Scientist: The target is antibiotic biosynthesis monooxygenase: MYSATFTFAKGEYDEEFYQLDKVIADTAKGILGYLGEEAWENTSAGLISTVYYWETLDALQQLIQHPAHIAAKQKQSQWIRGYHIVIAQVIRSYGDGGIGHPLAAVSGSASSPQS

The starting minibinder is: LRIVYEIDYDIIKDGGYEFLNIYVKARDDNGDEYKRRMTIQLKDKDGNKRSKSDADIREIVRRAAR

The two are predicted to dock like this:
Amino acid sequence: MYSATFTFAKGEYDEEFYQLDKVIADTAKGILGYLGEEAWENTSAGLISTVYYWETLDALQQLIQHPAHIAAKQKQSQWIRGYHIVIAQVIRSYGDGGIGHPLAAVSGSASSPQS
Amino acid sequence: LRIVYEIDYDIIKDGGYEFLNIYVKARDDNGDEYKRRMTIQLKDKDGNKRSKSDADIREIVRRAAR
Repeated sequence: MYSATFTFAKGEYDEEFYQLDKVIADTAKGILGYLGEEAWENTSAGLISTVYYWETLDALQQLIQHPAHIAAKQKQSQWIRGYHIVIAQVIRSYGDGGIGHPLAAVSGSASSPQS
Repeated sequence: LRIVYEIDYDIIKDGGYEFLNIYVKARDDNGDEYKRRMTIQLKDKDGNKRSKSDADIREIVRRAAR
């Protein structure tokens, strides 16, 4: 299981941005191996961190290589002021369910460490 | 202090999959706005539920707003 974290600083978003963002989000949900996503935004700072969860790296690569993602990447400087990306293998995922989480319902994930 | 002022959700289906999308907006005492968004898989590719609880959607949405 893998996570991909995209953190970016918002610039000026236009209608083309929102259309591409929707296509990318819909495309991600249609990829076999997509597990879910979450995002946190500080609107006043214009900072967004989005995390995607994937069963395999191949599933993640299908999104990265998708034409809508490539098109958005080619124009990113029109919409974002900066970004940072982390792709990680998930060693463990668990919680008490108290905040809602995309991975809280995933079968075969460790929901609690055994002590 | 951060106060939630908007909670919205929708459910989408894709083959056997079902996904819950949740959107939360909050504002603090300074008027600064914060957003949380998540997508949770409710059913896997075979249409099997990820959770055995029947109250999951409303409770998940409520917890997302904490």

Colleague: All structures and binding outcomes here are computed, not measured.

Scientist: The first design swaps binder Tyr17→Phe and Tyr34→Asn. Tyr17 grazes target Leu32 and Gly33; Tyr34 rests against target Asn42. What happens?

Colleague: Predicted binding is about unchanged, so the parent sequence stays. Phe17 meets target Gly30, while Asn34 makes little contact and binder Asp32 leaves target Ser44. These changes may cancel out.

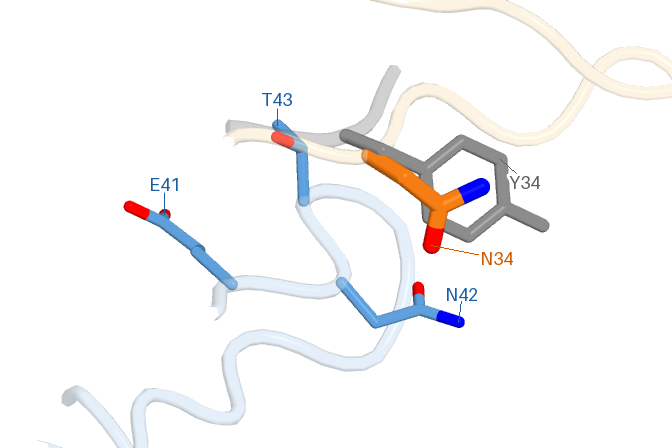
Binder Tyr34→Asn, old side chain gray and new orange, with target Glu41, Asn42 and Thr43 in blue. The close-ups each come from a single predicted structure, whose polar contacts are dashed; only those that persist from model to model count as bonds in the text.

Scientist: And Arg36→Asn with Ile40→Asn? Arg36 lies against target Trp40 and hydrogen-bonds to the target's Ile99 and Gly100 backbone; Ile40 contacts target His101.

Colleague: Predicted binding is weaker, with no reliable pose. Asparagine probably lacks both arginine's reach and isoleucine's nonpolar surface.

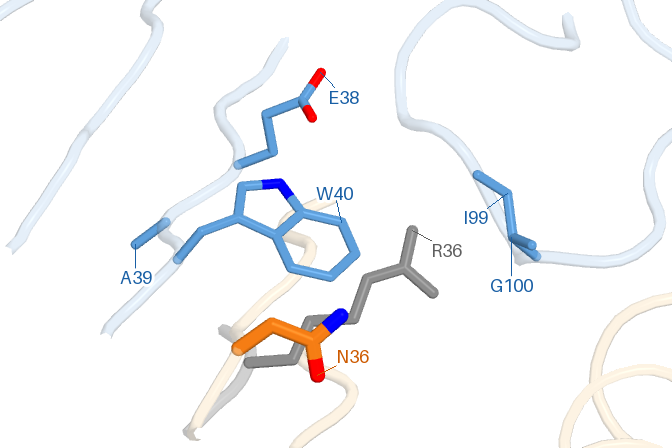
Arg36→Asn with target Trp40, Ile99 and Gly100.

Scientist: What about Asn21→Arg, Tyr34→Phe, Lys35→Ile and Arg50→Met? Binder Tyr34 contacts target Asn42, and Lys35 pairs backbones with target Glu41. The others barely reach the target.

Colleague: A predicted loss. Without a dependable pose, no single swap can be blamed.

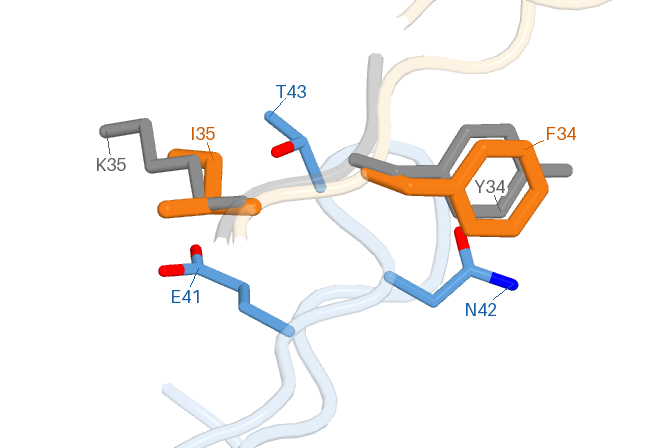
Lys35→Ile and Tyr34→Phe with target Glu41, Asn42 and Thr43.

Scientist: Phe19→Pro, Glu33→His, Arg36→Tyr and Arg66→Tyr? In order, the old residues touch target Lys29 and Tyr34; Thr43; Trp40, Ile99 and Gly100; and Gly98.

Colleague: Predicted binding is far weaker, and the placement is uncertain. Proline may disrupt the binder's second strand, and tyrosine may not reproduce Arg36's hydrogen bonds.

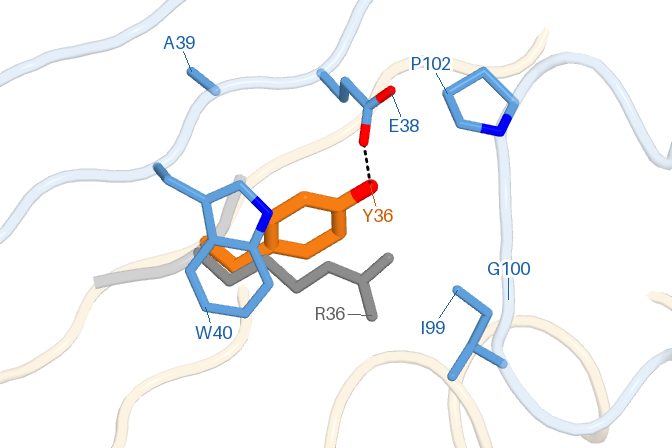
Arg36→Tyr with target Trp40, Ile99 and Gly100.

Scientist: Asn21→Tyr with Arg66→Tyr? Asn21 brushes target Lys29, and Arg66 hydrogen-bonds to the target's Gly98 backbone.

Colleague: The pair is predicted to destabilize the complex. Losing that bond or crowding target Lys29 could matter, but the geometry is unresolved.

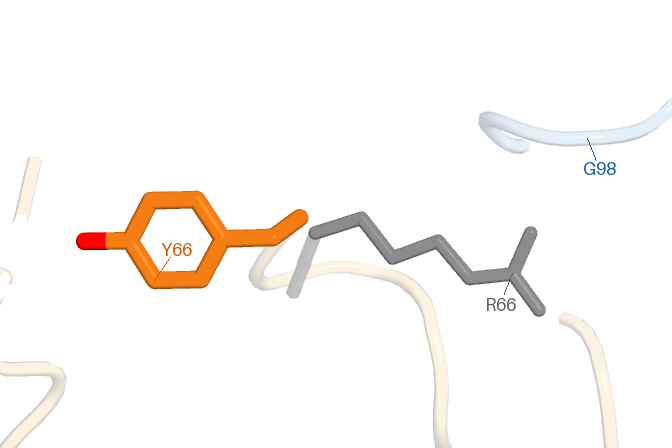
Arg66→Tyr, overlaid on the parent's pose, with target Gly98.

Scientist: How about Asp14→Thr, Arg36→Gln, Met38→Ala and Ala64→Leu? Arg36 links target Trp40 to the Ile99–Gly100 loop, and Met38 contacts target Glu38, Gly100 and Pro102. The others touch lightly.

Colleague: A large predicted loss, with no clear pose. Shortening binder residues 36 and 38 may leave that loop unsupported.

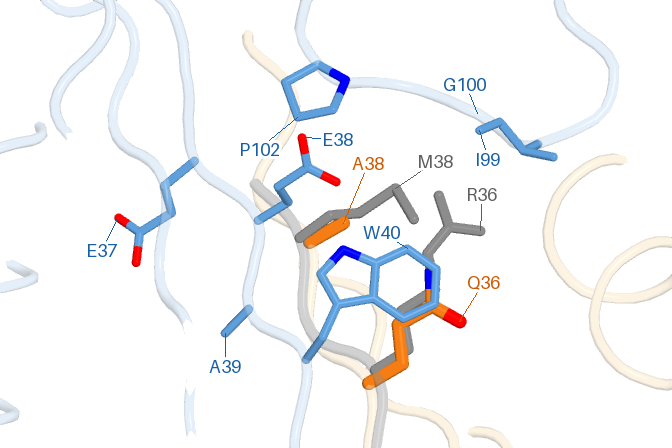
Met38→Ala and Arg36→Gln with target Glu38, Trp40, Gly100 and Pro102.

Scientist: Glu33→Gly, Tyr34→Leu, Arg50→Trp and Arg63→Glu? Binder Glu33 and Tyr34 meet target Thr43 and Asn42, respectively. Arg50 is peripheral, and Arg63 contacts target Gly97 through Ile99.

Colleague: Predicted binding is weaker, and the new contacts are unknown. Glycine may loosen the strand, and glutamate cannot donate hydrogen bonds as arginine's side chain does.

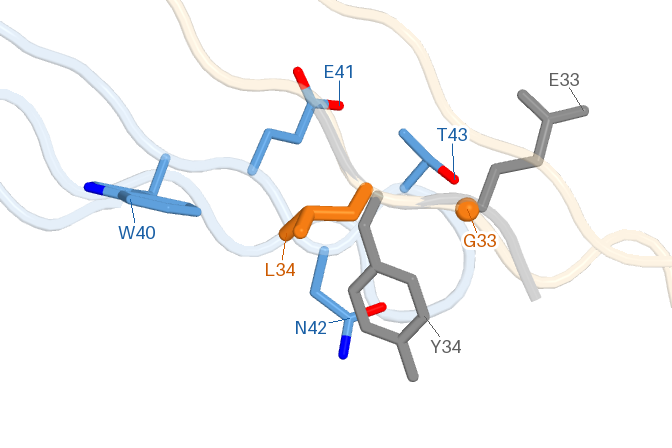
Glu33→Gly and Tyr34→Leu with target Asn42 and Thr43.

Scientist: What do Phe19→Trp and Arg36→Thr do? Phe19 sits against target Lys29 and Tyr34, Arg36 against target Trp40 and the loop.

Colleague: They are predicted to destabilize the complex greatly, leaving no trustworthy pose. Threonine is probably too short to replace Arg36.

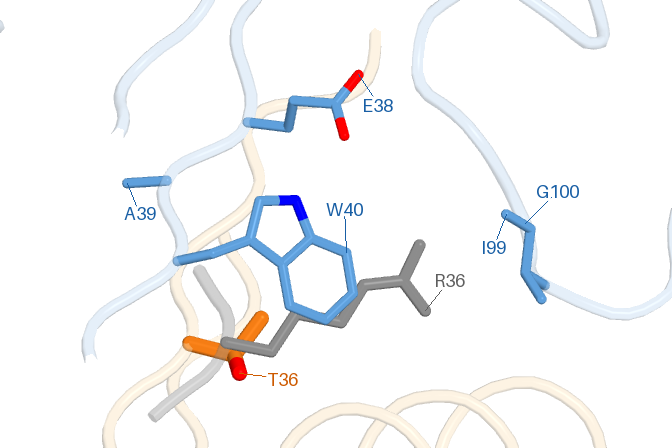
Arg36→Thr with target Trp40, Ile99 and Gly100.

Scientist: And Ile12→Val, Asp14→Val, Tyr17→Phe and Phe19→Trp? Ile12 and Phe19 contact target Lys29, Phe19 also target Tyr34. Asp14 skims target Gly30, and Tyr17 target Leu32 and Gly33.

Colleague: A predicted gain, and this design becomes the parent sequence. Val12, Val14 and Trp19 surround target Lys29, perhaps sheltering its hydrocarbon stem, though Phe17 has no steady partner and binder Thr39 and Gln41 lose contacts. Since Trp19 is tolerated here, Arg36→Thr likely drives the previous loss.

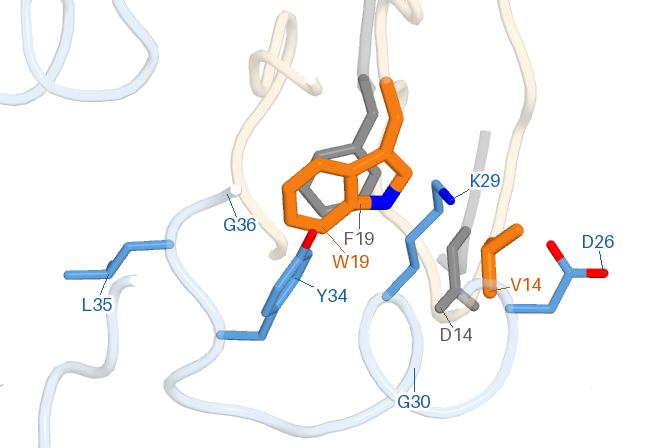
Phe19→Trp and Asp14→Val with target Lys29, Gly30 and Tyr34.

Scientist: Asp32→Thr with Arg36→Gln? Asp32 hydrogen-bonds to target Ser44; Arg36 still spans target Trp40 and the loop.

Colleague: Predicted binding is much weaker. The pose is unsettled, but glutamine's polarity seems no substitute for arginine's long, flat-tipped, charged side chain.

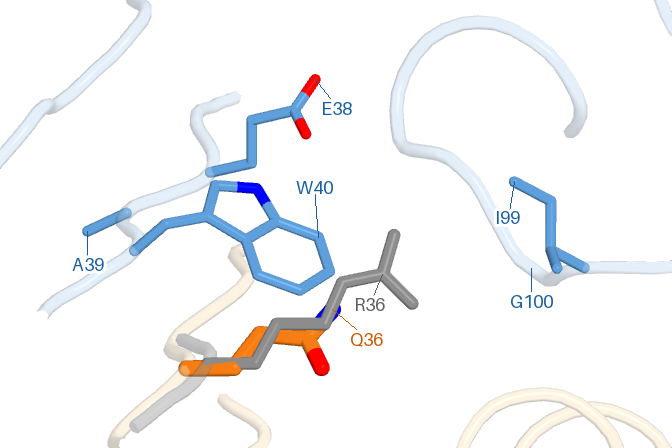
Arg36→Gln with target Trp40, Ile99 and Gly100.

Scientist: Tyr34→Ala and Arg37→Gly? Binder Tyr34 contacts target Asn42. Arg37 forms a salt bridge with target Glu37 and pairs backbones with target Ala39.

Colleague: The predicted loss is large, with no reliable placement. Removing both side chains probably costs packing, charge pairing and strand rigidity.

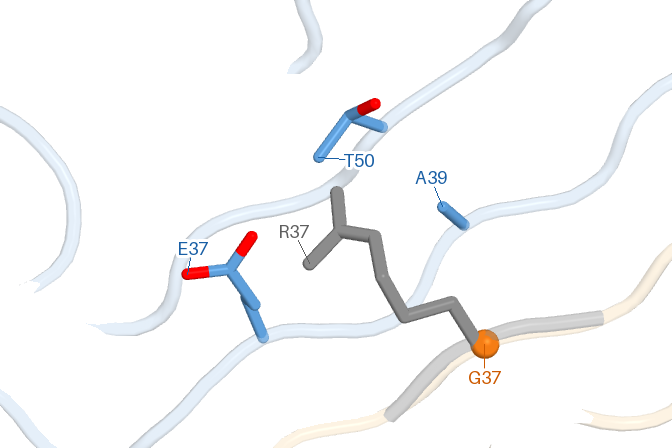
Arg37→Gly with target Glu37, Ala39 and Thr50.

Scientist: What about Val14→Glu and Ala64→Lys? Val14 leans on target Lys29; Ala64 grazes target Ile99 and Gly100.

Colleague: Predicted binding is weaker. Lys64 reaches target Gly100 and His101, but Glu14 lies near target Asp26, suggesting repulsion. Binder Asp32, Arg36 and Met38 also lose contacts.

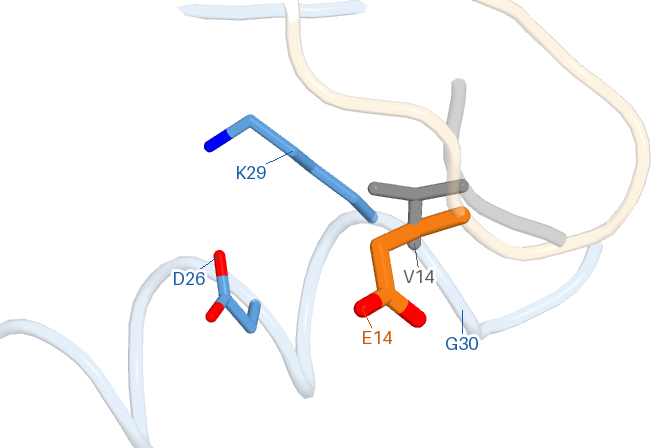
Val14→Glu with target Asp26, Lys29 and Gly30.

Scientist: Arg36→Gly with Arg37→His? Arg36 holds target Trp40 and the loop, and Arg37 holds target Glu37 and Ala39.

Colleague: A large predicted loss. No convincing pose emerges, plausibly because neither replacement offers arginine's reach or dependable charge.

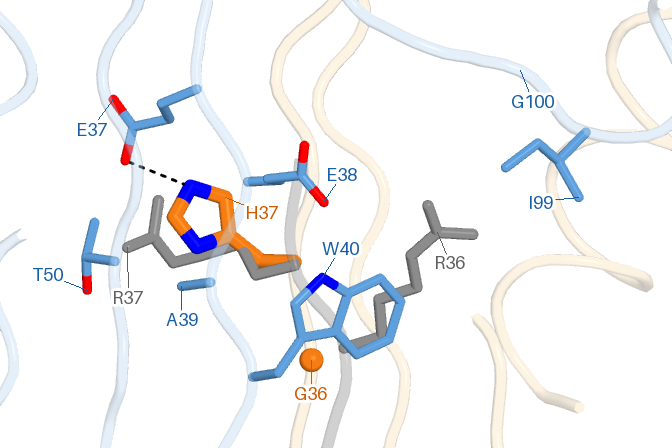
Arg37→His and Arg36→Gly with target Glu37, Ala39, Trp40 and Gly100.

Scientist: Asn21→Asp and Met38→Leu? Asn21 only brushes target Lys29, while Met38 contacts target Glu38, Gly100 and Pro102.

Colleague: Predicted binding is stronger, and both swaps carry forward. Asp21 forms a salt bridge with target Lys29, while Leu38 keeps only target Glu38. Phe17 gains target Gly30 and Leu32, and Trp19 hydrogen-bonds to the target's Lys29 backbone. The charge pair is a likely contributor, though it isn't isolated.

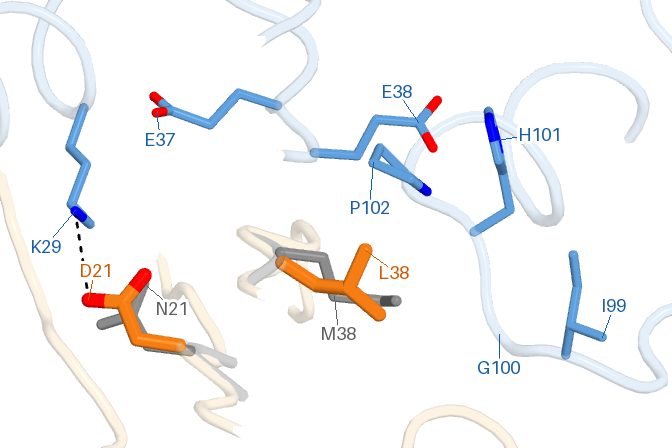
Met38→Leu and Asn21→Asp with target Lys29, Glu38 and Pro102.

Scientist: How about Asp32→Asn, Arg37→Ser, Thr39→Val and Arg58→Glu? Arg37 pairs charges with target Glu37, and Thr39 contacts target Tyr34 and Glu37. Asp32 skims target Ser44; Arg58 has no steady partner.

Colleague: This design is predicted to destabilize the complex. Backbone pairing survives and Val39 adds packing, but Ser37 loses the salt bridge, which may outweigh that.

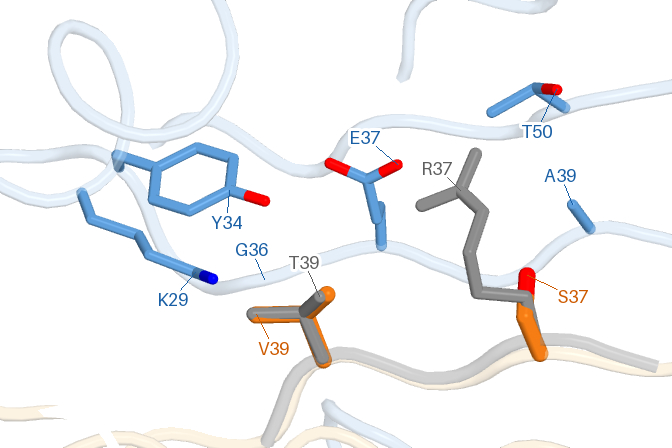
Thr39→Val and Arg37→Ser with target Tyr34, Glu37 and Ala39.

Scientist: Glu33→Ala, Arg36→Leu, Lys52→Ile and Arg66→Gln? Glu33 hydrogen-bonds to target Thr43, and Arg36 to the target loop. The others make glancing contact.

Colleague: Predicted binding is far weaker, with the pose in doubt. Leucine's side chain cannot make Arg36's hydrogen bonds, which may be part of the cause.

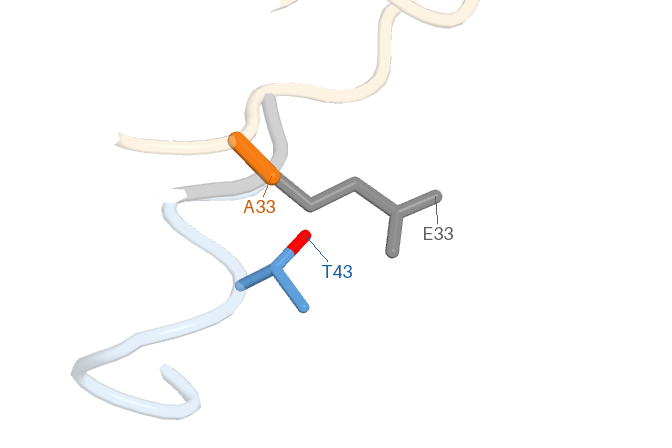
Glu33→Ala with target Thr43.

Scientist: And Asp32→Leu with Lys35→Ile? Asp32 grazes target Ser44. Lys35 pairs with target Glu41 and sits near target Lys10.

Colleague: They are predicted to stabilize the complex, and join the parent sequence. Ile35 keeps the pairing and adds target Thr43, while binder Leu32 barely reaches target Asn42. Binder Tyr34 shifts to target Trp40, and Glu33 gains a hydrogen bond to target Thr43. Isoleucine suits strands and may relieve repulsion between the lysines, though it also appears in an earlier predicted loss, so context seems to matter.

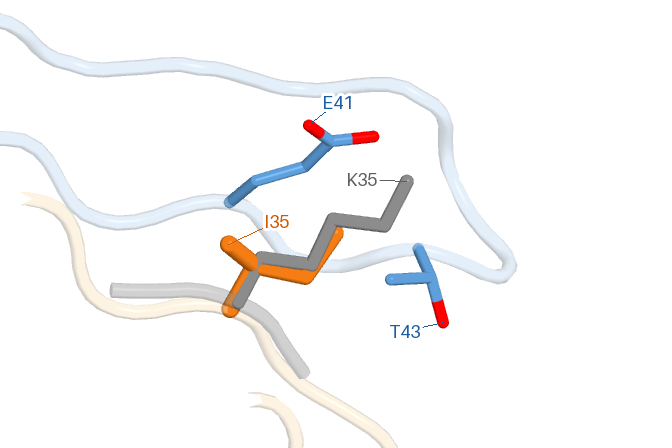
Lys35→Ile with target Glu41 and Thr43.

Scientist: Ile35→Met and Arg66→Leu? Ile35 lies against target Glu41 and Thr43, and Arg66 bonds to the target's Gly98 backbone.

Colleague: A predicted loss. Met35 gives up target Thr43 and Leu66 loses the hydrogen bond; either could be responsible.

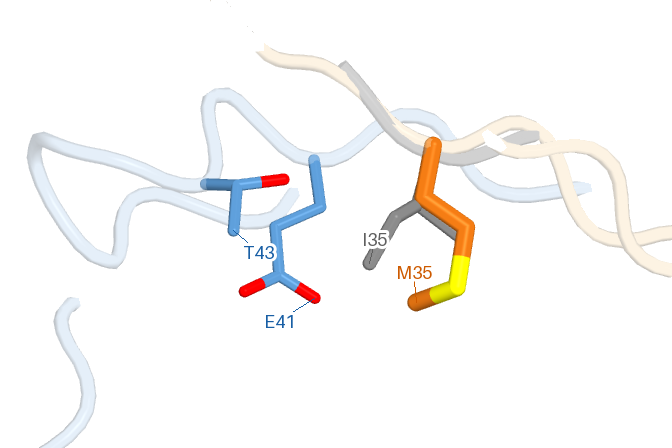
Ile35→Met with target Glu41 and Thr43.

Scientist: What about binder Phe17→Pro, Leu32→Asn, Tyr34→Leu and Arg37→Ser? In order, the old residues touch target Gly30 through Leu32; Asn42, lightly; Trp40; and Glu37 and Ala39.

Colleague: Predicted binding is much weaker. Packing at binder positions 17 and 34 fades, and Arg37's salt bridge and Trp19's hydrogen bond disappear. These costs probably add up.

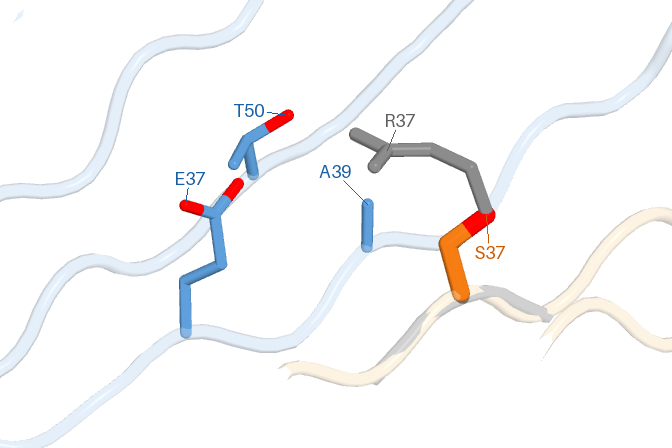
Arg37→Ser with target Glu37, Ala39 and Thr50.

Scientist: Which design is best overall?

Colleague: The one carrying Ile12→Val, Asp14→Val, Tyr17→Phe, Phe19→Trp, Asn21→Asp, Asp32→Leu, Lys35→Ile and Met38→Leu. Its modelled interface is confident, and predicted binding is far stronger than at the start: LRIVYEIDYDIVKVGGFEWLDIYVKARDDNGLEYIRRLTIQLKDKDGNKRSKSDADIREIVRRAAR

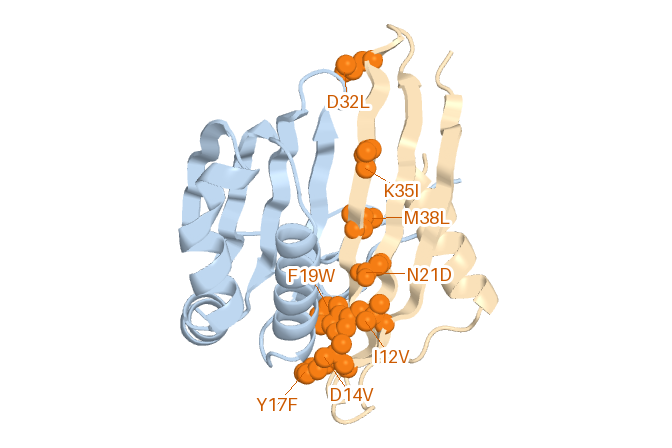
The final complex, target pale blue and binder pale orange, with side chains that differ from the start as orange spheres.

Scientist: So what does this target want from a binder?

Colleague: The predictions favor a strand whose residues 33, 35, 37 and 39 pair backbones with target Thr43, Glu41, Ala39 and Glu37. Along it, they favor Ile35 for packing, Arg37 for the salt bridge, and Arg36 to span target Trp40 and the Ile99–Gly100 loop. Every design replacing Arg36 or Arg37 shows a predicted loss, although neither is ever swapped alone.

Around target Lys29, they favor nonpolar Val12, Val14 and Trp19 plus acidic Asp21, with aromatic Phe17 nearby. Binder Arg63 and Arg66 offer hydrogen bonds to the target's Gly97–Gly98 backbone, and nonpolar Ile40 covers target His101 and Pro102. They disfavor designs that replace these arginines, put proline or glycine in the contacting strands, or place like charges beside target Asp26 or Lys10.